Mutations in an antibody Fv against a rhodanese domain-containing protein

The starting design is an antibody Fv that sits over a short helical segment and neighboring loops of its target, a rhodanese domain-containing protein from Rhodospirillales. All structures and changes in binding described here are computed predictions, untested by experiment.

Target: MLKTLLSGLGLNRSANAMSDQIKTVDAATVMGWLKDGSAVIVDVREPHEHRAGHIPGATLVPLSRFDPACVPDATGKHLVFHCQSGRRCGPASAKMVAGGYTGDIHRLSGGMAAWMAASGPVER

Starting design: VH: QITLKESGPTLVKPTQTLTLTCTFSGFSLKNPFLKLSWIRQPPGKALEWLALIVGDNIKNNNPSLKSRLTVTKDTSKNQVVLTMTNMDPVDTATYYCARLALPPSLAYWGQGTLVTVSS VL: DIQMTQSPSSLSTSVGDRVTITCRASQGISNHLAWYQQKPGKAPKLLIYEISRLQSGVASRFSGSGSGTDFTFTISSLQPEDVATYFCQQFENGRYTFGQGTKLEIK

Modelled complex:
């Protein structure tokens, strides 16, 4: 009985682990992390969007061909995903966790639009 | 400082199994962001990717060779082992291990080891 | 698989000359394109990543550009120590593909 419940919880644990790992943060918090060098930023938009402007130092890993192997080493730092409006970060974060990643992932609330509205720096 | 070194036999006979070891320093095999690759280069030819290791549980082998390749880790020795079965003279190459940096570019390479497959 | 075709296969030119090497991908790729230098008997050395970003410690005479399927590597003024083979590399869908290389020599 208990081993059967733990097997079922193993499947539910994968879903619960994903919900515990994926967090939402605002632009002001991420700006603070950039200033102190504690953020690793991943842009999950398409290449043309990245070229048009992105958060300084962001690594492009498009959702359309998302590969966890392309996500930079964020050991000791905050791993942050950004998109245009916040919508694409969810599926990208889910793919990262499904690939076996066990750390936290911070989604930028409102994406690049919220970043720019908060006067966040932009790199081309 | 990150270093990688390949070790193993330099001569094998056709049909034998090749075993190569990559020994690391300057990083841990337990790092969930670890990204390592085995790559070979036949004399005078292009580099060919063999295997990619990502984190603890993600392994990606070149599909044209996947039935012949096994990659294992020994975290206590900071080593990754490549095993390749049924060697043939066309497999003669310099074999490298390399670590991916930002983005998926191979910034840290071992010195390579030439493996000759000959009677 | 995505094939990378380099041109030219070899090049012989003079110190101080501008060198241009091209890579063409068989289909469009993202910005995960890199350029390497390899000297005889040595492991490849990363020069440029993400199409145009210079790796730390690499001389500024090296540069890269391009998008889509067409990519260019440039040495603005060839130096004697630049004699090597140069090649491109792409990464998509967990797979690396390398160009066949361009052997660069000085006359």
């Amino acid at each position: 009985m208990l081993k059967t419940l733990l097997s079922g919880l193993g499947l539910n644990r994968s879903a619960n682990a994903m919900s515990d790992q994926i967090k939402t943060v605002d632009a002001a918090t991420v700006m603070g992390w950039l200033k102190d060098g504690s953020a690793v930023i991943v842009d999950v938009r398409e290449p043309h969007e990245h070229r048009a402007g992105h958060i300084p130092g962001a690594t492009l890993v498009p959702l359309s061909r998302f590969d966890p192997a392309c996500v930079p080493d964020a050991t000791g730092k905050h791993l942050v995903f950004h998109c245009q409006s916040g919508r694409r970060c969810g599926p990208a974060s889910a793919k990262m966790v499904a690939g076996g990643y066990t750390g936290d992932i911070h989604r930028l609330s409102g994406g690049m639009a919220a970043w720019m509205a908060a006067s966040g720096p932009v790199e081309r | 400082q990150i270093t990688l070194k390949e070790s193993g036999p330099t001569l094998v006979k056709p049909t034998q199994t090749l075993t190569l070891t990559c020994t690391f320093s300057g990083f841990s095999l337990k790092n969930p962001f670890l990204k390592l690759s085995w790559i070979r280069q036949p004399p005078g030819k292009a580099l060919e990717w063999l295997a990619l290791i990502v984190g603890d549980n993600i392994k990606n082998n070149n599909p044209s060779l996947k039935s012949r390749l096994t990659v294992t880790k020994d975290t206590s020795k900071n080593q990754v082992v490549l095993t390749m079965t049924n060697m043939d003279p066309v497999d003669t190459a310099t074999y490298y291990c390399a670590r991916l940096a930002l983005p998926p570019s191979l910034a840290y390479w071992g010195q390579g080891t030439l493996v000759t497959v000959s009677s | 698989d995505i094939q990378m075709t380099q041109s030219p296969s070899s090049l012989s030119t003079s110190v101080g000359d501008r060198v241009t090497i091209t890579c063409r991908a068989s289909q469009g790729i993202s910005n995960h394109l890199a350029w390497y230098q390899q000297k005889p008997g040595k492991a490849p050395k990363l020069l440029i990543y993400e199409i145009s970003r210079l790796q730390s410690g690499v001389a500024s005479r090296f540069s890269g550009s391009g998008s889509g399927t067409d990519f260019t590597f440039t040495i603005s003024s060839l130096q004697p120590e630049d004699v090597a083979t140069y090649f491109c590399q792409q990464f998509e869908n967990g797979r690396y593909t390398f160009g066949q290389g361009t052997k660069l020599e000085i006359k």

Numbering is sequential along each chain, and antibody residues are marked heavy or light. Heavy Lys35, Val54 and Pro104 and light His32 and Phe91 gather around the target's helical Ala69 and Cys70. Heavy Phe33 rests against target Asp73, Ala74 and Tyr101. Salt bridges join heavy Arg99 to target Asp73 and light Glu92 to target Arg65. Each candidate is made from, and compared with, the best sequence so far, called the working design.

Leucine in place of heavy Phe33, in CDR-H1, is predicted to be strongly deleterious. No reliable pose emerges. Leucine is still hydrophobic, but may lack the broad, flat face that the ring offers to target Tyr101 and its neighbors.

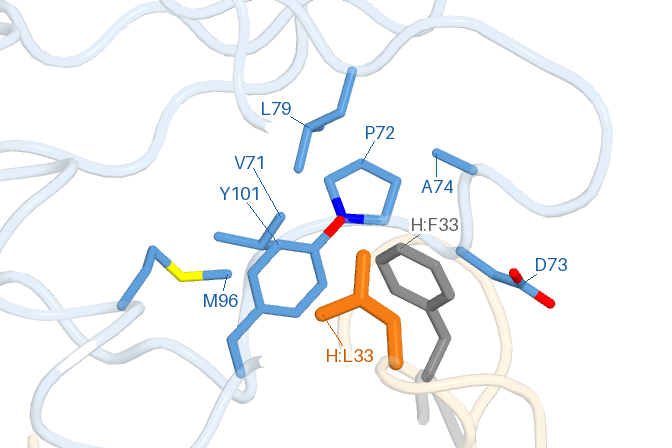
Leucine (orange) in place of heavy Phe33 (gray), with target residues including Asp73, Ala74 and Tyr101 in blue. Only one of the repeated predictions is pictured each time, with dashes for its possible hydrogen bonds; only those that persist from model to model count as bonds in the text.

With isoleucine in place of heavy Phe33, predicted affinity falls sharply. The complex is again uncertain, and moving the branch closer to the backbone apparently does not restore the ring's packing.

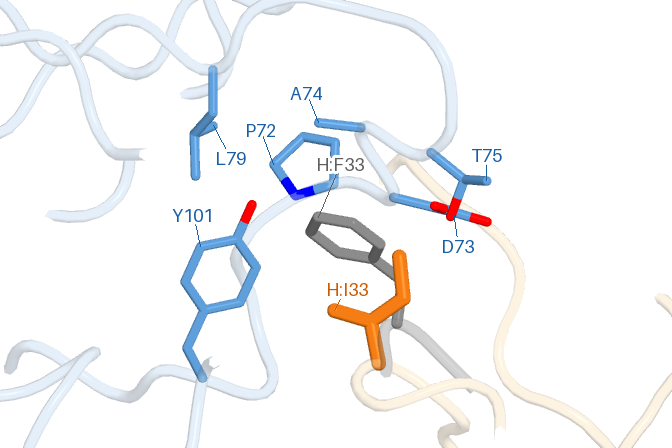
Isoleucine in place of heavy Phe33, with target Asp73, Ala74 and Tyr101.

Aspartate in place of heavy Leu100, in CDR-H3, is expected to reduce affinity greatly. The leucine only grazes target Ala69, and the candidate cannot be placed with confidence. Lost contact explains little, although a charge here could be costly to bury or could disturb the loop.

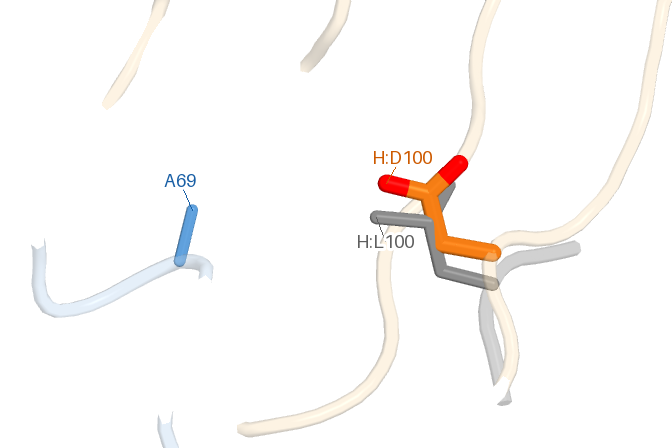
Aspartate in place of heavy Leu100, with target Ala69.

Predicted binding is much weaker with valine in place of heavy Phe33, and no dependable pose results. All three aliphatic replacements thus fare poorly, suggesting that the surface by target Tyr101 calls for the size or shape of an aromatic ring.

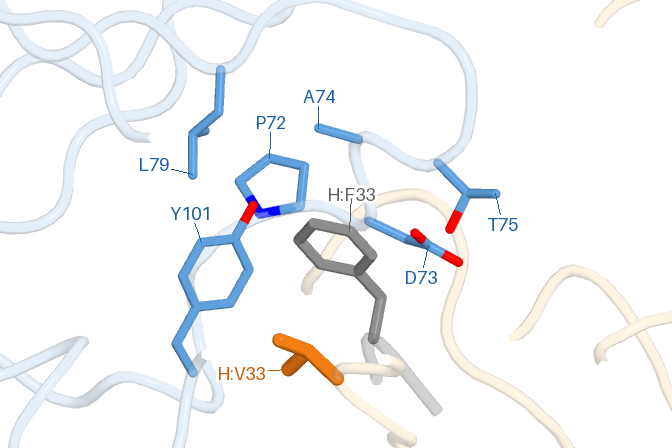
Valine in place of heavy Phe33, with target Asp73, Ala74 and Tyr101.

Tyrosine in place of light Glu92, in CDR-L3, lowers predicted affinity steeply. The new arrangement is uncertain, but a neutral ring cannot reproduce the salt bridge to target Arg65, a plausible reason for the loss. The starting sequence remains the working design.

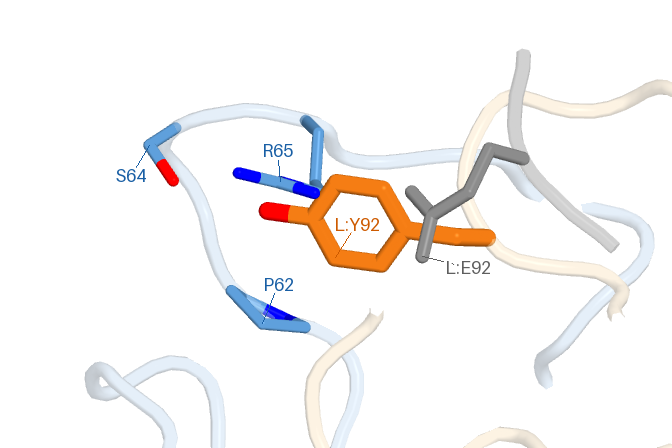
Tyrosine in place of light Glu92, overlaid on the earlier pose, with target Pro62, Ser64 and Arg65.

Arginine in place of heavy Asn60, in CDR-H2, is predicted to be beneficial. The asparagine has no lasting contact with the target, whereas the longer, positively charged arginine reaches target Asp67. The resulting salt bridge probably accounts for the gain, and this candidate becomes the working design.

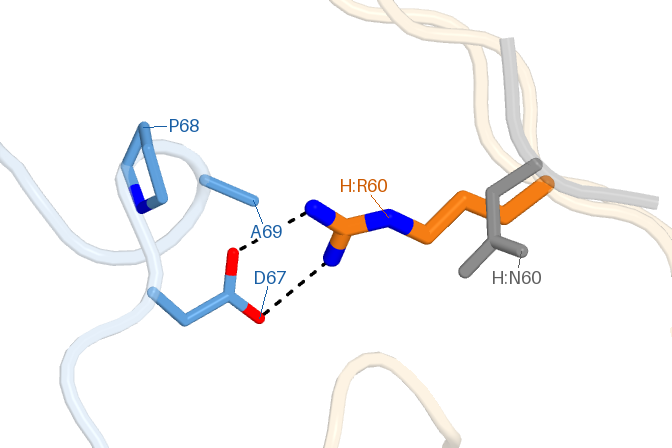
Arginine in place of heavy Asn60, with target Asp67, Pro68 and Ala69.

Lysine in place of light Arg53, in CDR-L2, leaves predicted affinity about the same. The arginine pairs with target Glu123, while the lysine keeps the charge but finds no steady partner. That salt bridge seems to add little, as is common for ion pairs exposed to water. The arginine stays.

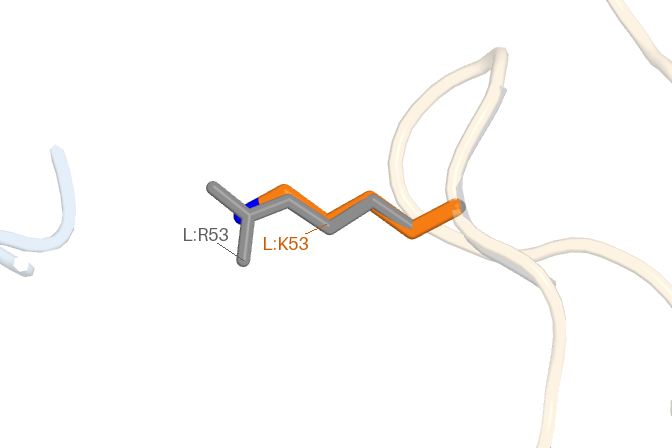
Lysine in place of light Arg53, with the earlier binder overlaid on the new pose and no target residue near enough to draw.

Glycine in place of heavy Pro103, in CDR-H3, is expected to enhance affinity. The proline brushes target Thr59, whereas the glycine lies lightly along target Ala69 to Pro72. Heavy Lys35 gains a hydrogen bond to the backbone of target Ala69, and heavy Asn31 loses one to target Asp73. Heavy Phe33 trades target Asp73 and Ala74 for Pro68 and Gly100. Removing the rigid proline ring may let the loop settle against the helix. The mutation is carried forward.

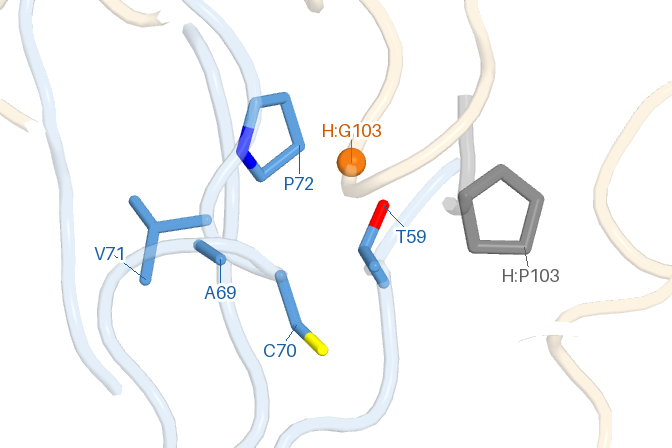
Glycine in place of heavy Pro103, with target Thr59 and Ala69 to Pro72.

Predicted affinity falls with lysine in place of heavy Leu52, in CDR-H2. Lysine packs against target Ala69, which leucine only skims, but a methyl group offers nothing to offset a charge, so the closer contact may carry a desolvation cost. Heavy Phe33 also shifts from target Pro68, Met96 and Gly100 toward Asp73, Ala74 and Thr75. The leucine is retained.

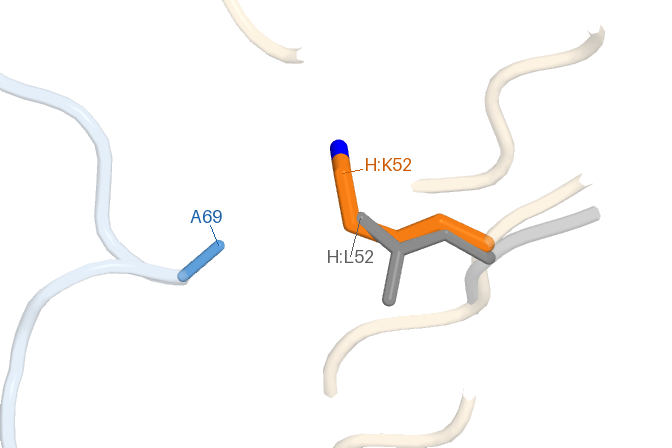
Lysine in place of heavy Leu52, with target Ala69.

Serine in place of heavy Asn57, in CDR-H2, is predicted to be neutral. It still lies against target Gly99, but the hydrogen bonds to the backbone of target Ala98 and Gly99 disappear, as does the packing of heavy Val54 on target Pro68. These contacts appear dispensable here, and the working design is unchanged.

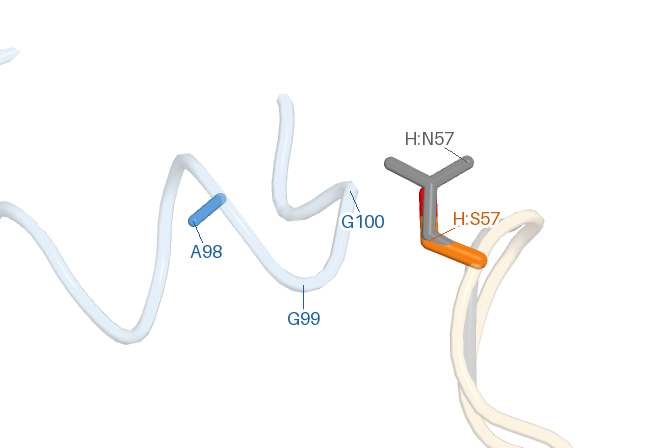
Serine in place of heavy Asn57, with target Ala98, Gly99 and Gly100.

Tyrosine in place of light Phe91, in CDR-L3, makes predicted binding far weaker. Phenylalanine fits against target Asp67, Ala69 and Cys70, while tyrosine keeps only a glancing contact with Cys70. Heavy Phe33 again leaves target Pro68, Met96 and Gly100. The added hydroxyl probably lacks room or a hydrogen-bonding partner, and the candidate is set aside.

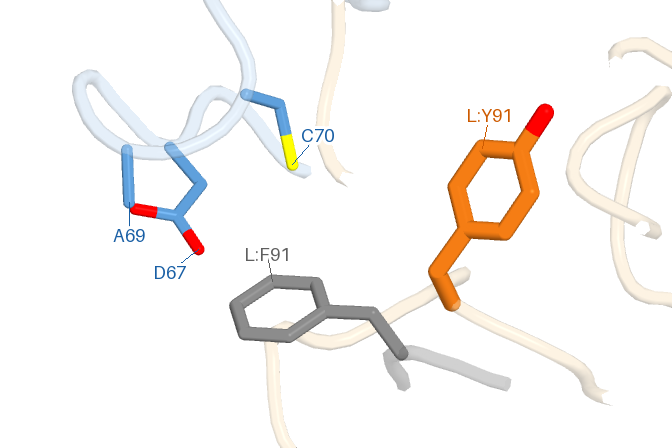
Tyrosine in place of light Phe91, with target Asp67, Ala69 and Cys70.

Glutamine in place of heavy Val54, in CDR-H2, is expected to reduce affinity. Valine covers target Pro68 and Ala69, but glutamine scarcely meets Ala69. The heavy chain also loses contacts with target Ala98 and Gly100, while the light chain gains some with target Leu60. A compact nonpolar side chain seems to suit this patch better than a long polar one, and valine is kept.

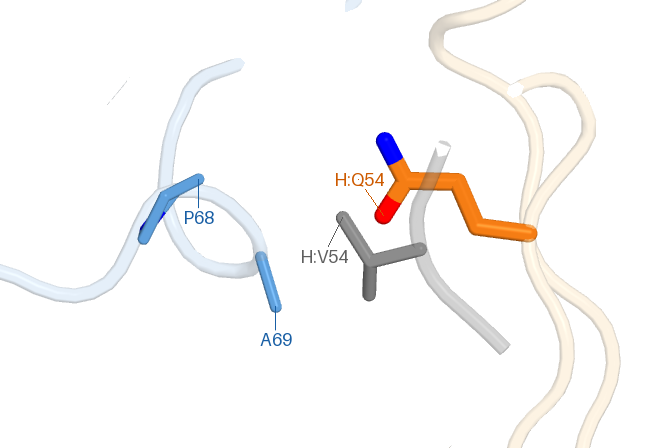
Glutamine in place of heavy Val54, with target Pro68 and Ala69.

With valine in place of heavy Phe27, in CDR-H1, predicted binding is essentially unchanged. Neither residue steadily touches the target, and the mutation is not adopted. Heavy Phe33 shifts much as it does with lysine at heavy position 52, so that movement alone is unlikely to explain the earlier loss.

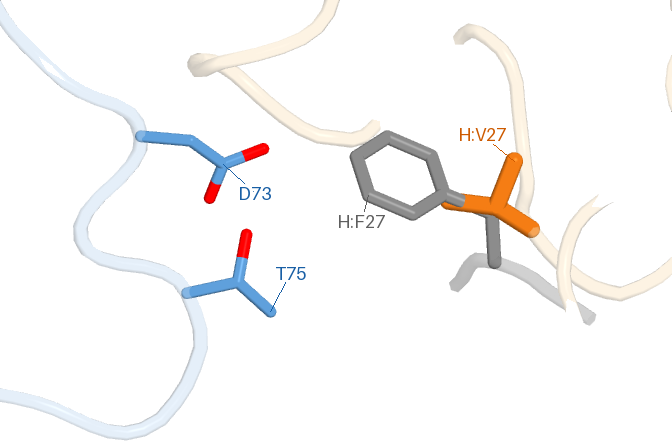
Valine in place of heavy Phe27, with target Asp73 and Thr75.

Aspartate in place of heavy Ile58, in CDR-H2, has no clear effect on predicted affinity. Packing against target Pro68 and Gly99 dwindles to a faint contact with Gly99, which suggests that it contributes little. The working design keeps isoleucine.

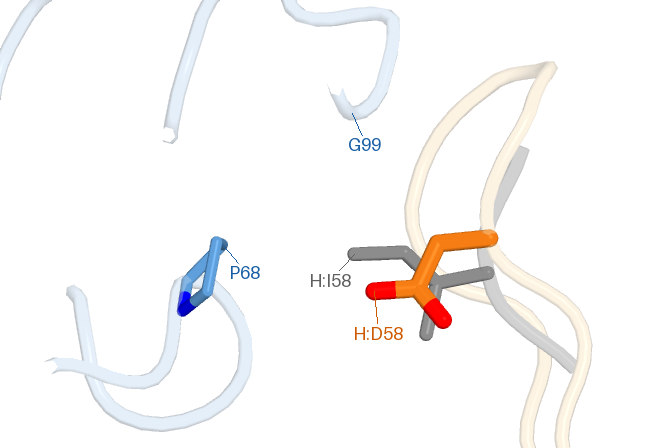
Aspartate in place of heavy Ile58, with target Pro68 and Gly99.

With phenylalanine in place of light His32, in CDR-L1, predicted affinity rises. In the working design the histidine rests on target Cys70, and the larger, less polar ring spans both Cys70 and Thr59. Hydrogen bonds form from light Asn31 to the backbone of target Leu60 and from light Glu50 to target Thr59. Heavy Asp56 gains packing on target Gly100, while heavy Asn57 loses its backbone bond to target Gly99. Broader packing and the new bonds plausibly share the credit, and the mutation is kept.

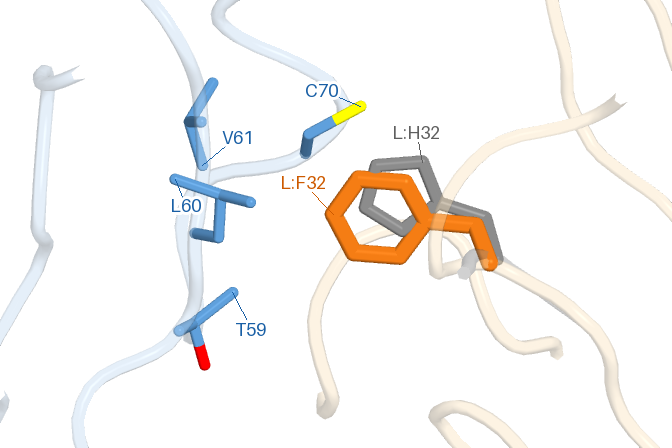
Phenylalanine in place of light His32, with target Thr59, Leu60, Val61 and Cys70.

The best design overall therefore carries arginine in place of heavy Asn60, glycine in place of heavy Pro103 and phenylalanine in place of light His32. Its predicted binding is far stronger than that of the starting design, and its interface is modelled with confidence.

Final design: VH: QITLKESGPTLVKPTQTLTLTCTFSGFSLKNPFLKLSWIRQPPGKALEWLALIVGDNIKRNNPSLKSRLTVTKDTSKNQVVLTMTNMDPVDTATYYCARLALGPSLAYWGQGTLVTVSS VL: DIQMTQSPSSLSTSVGDRVTITCRASQGISNFLAWYQQKPGKAPKLLIYEISRLQSGVASRFSGSGSGTDFTFTISSLQPEDVATYFCQQFENGRYTFGQGTKLEIK

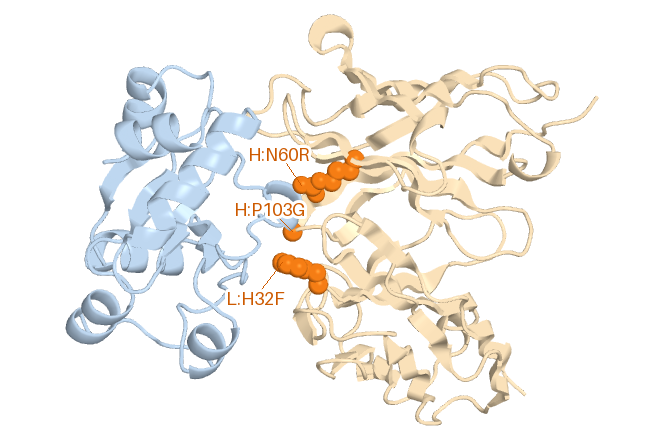
The final complex, with the target pale blue, the binder pale orange and the side chains that differ from the start as orange spheres.

Against this target, the predictions favor close nonpolar packing around the helical Pro68, Ala69 and Cys70, supplied by phenylalanines at light 32 and 91 and a compact valine at heavy 54, with a flexible glycine at heavy 103 alongside. They also favor an aromatic ring at heavy 33 beside target Tyr101, arginine at heavy 60 opposite target Asp67, and glutamate at light 92 opposite target Arg65. Heavy Lys35 and Arg99 make polar contacts in both the starting and final designs, although no candidate tests them.

Heavy 27, 57 and 58 and light 53 each tolerate the replacement tried, even where contacts are lost. The predictions disfavor aliphatic residues at heavy 33, tyrosine at light 91 or 92, and charged or long polar side chains at heavy 52, 54 and 100, the positions that surround target Ala69.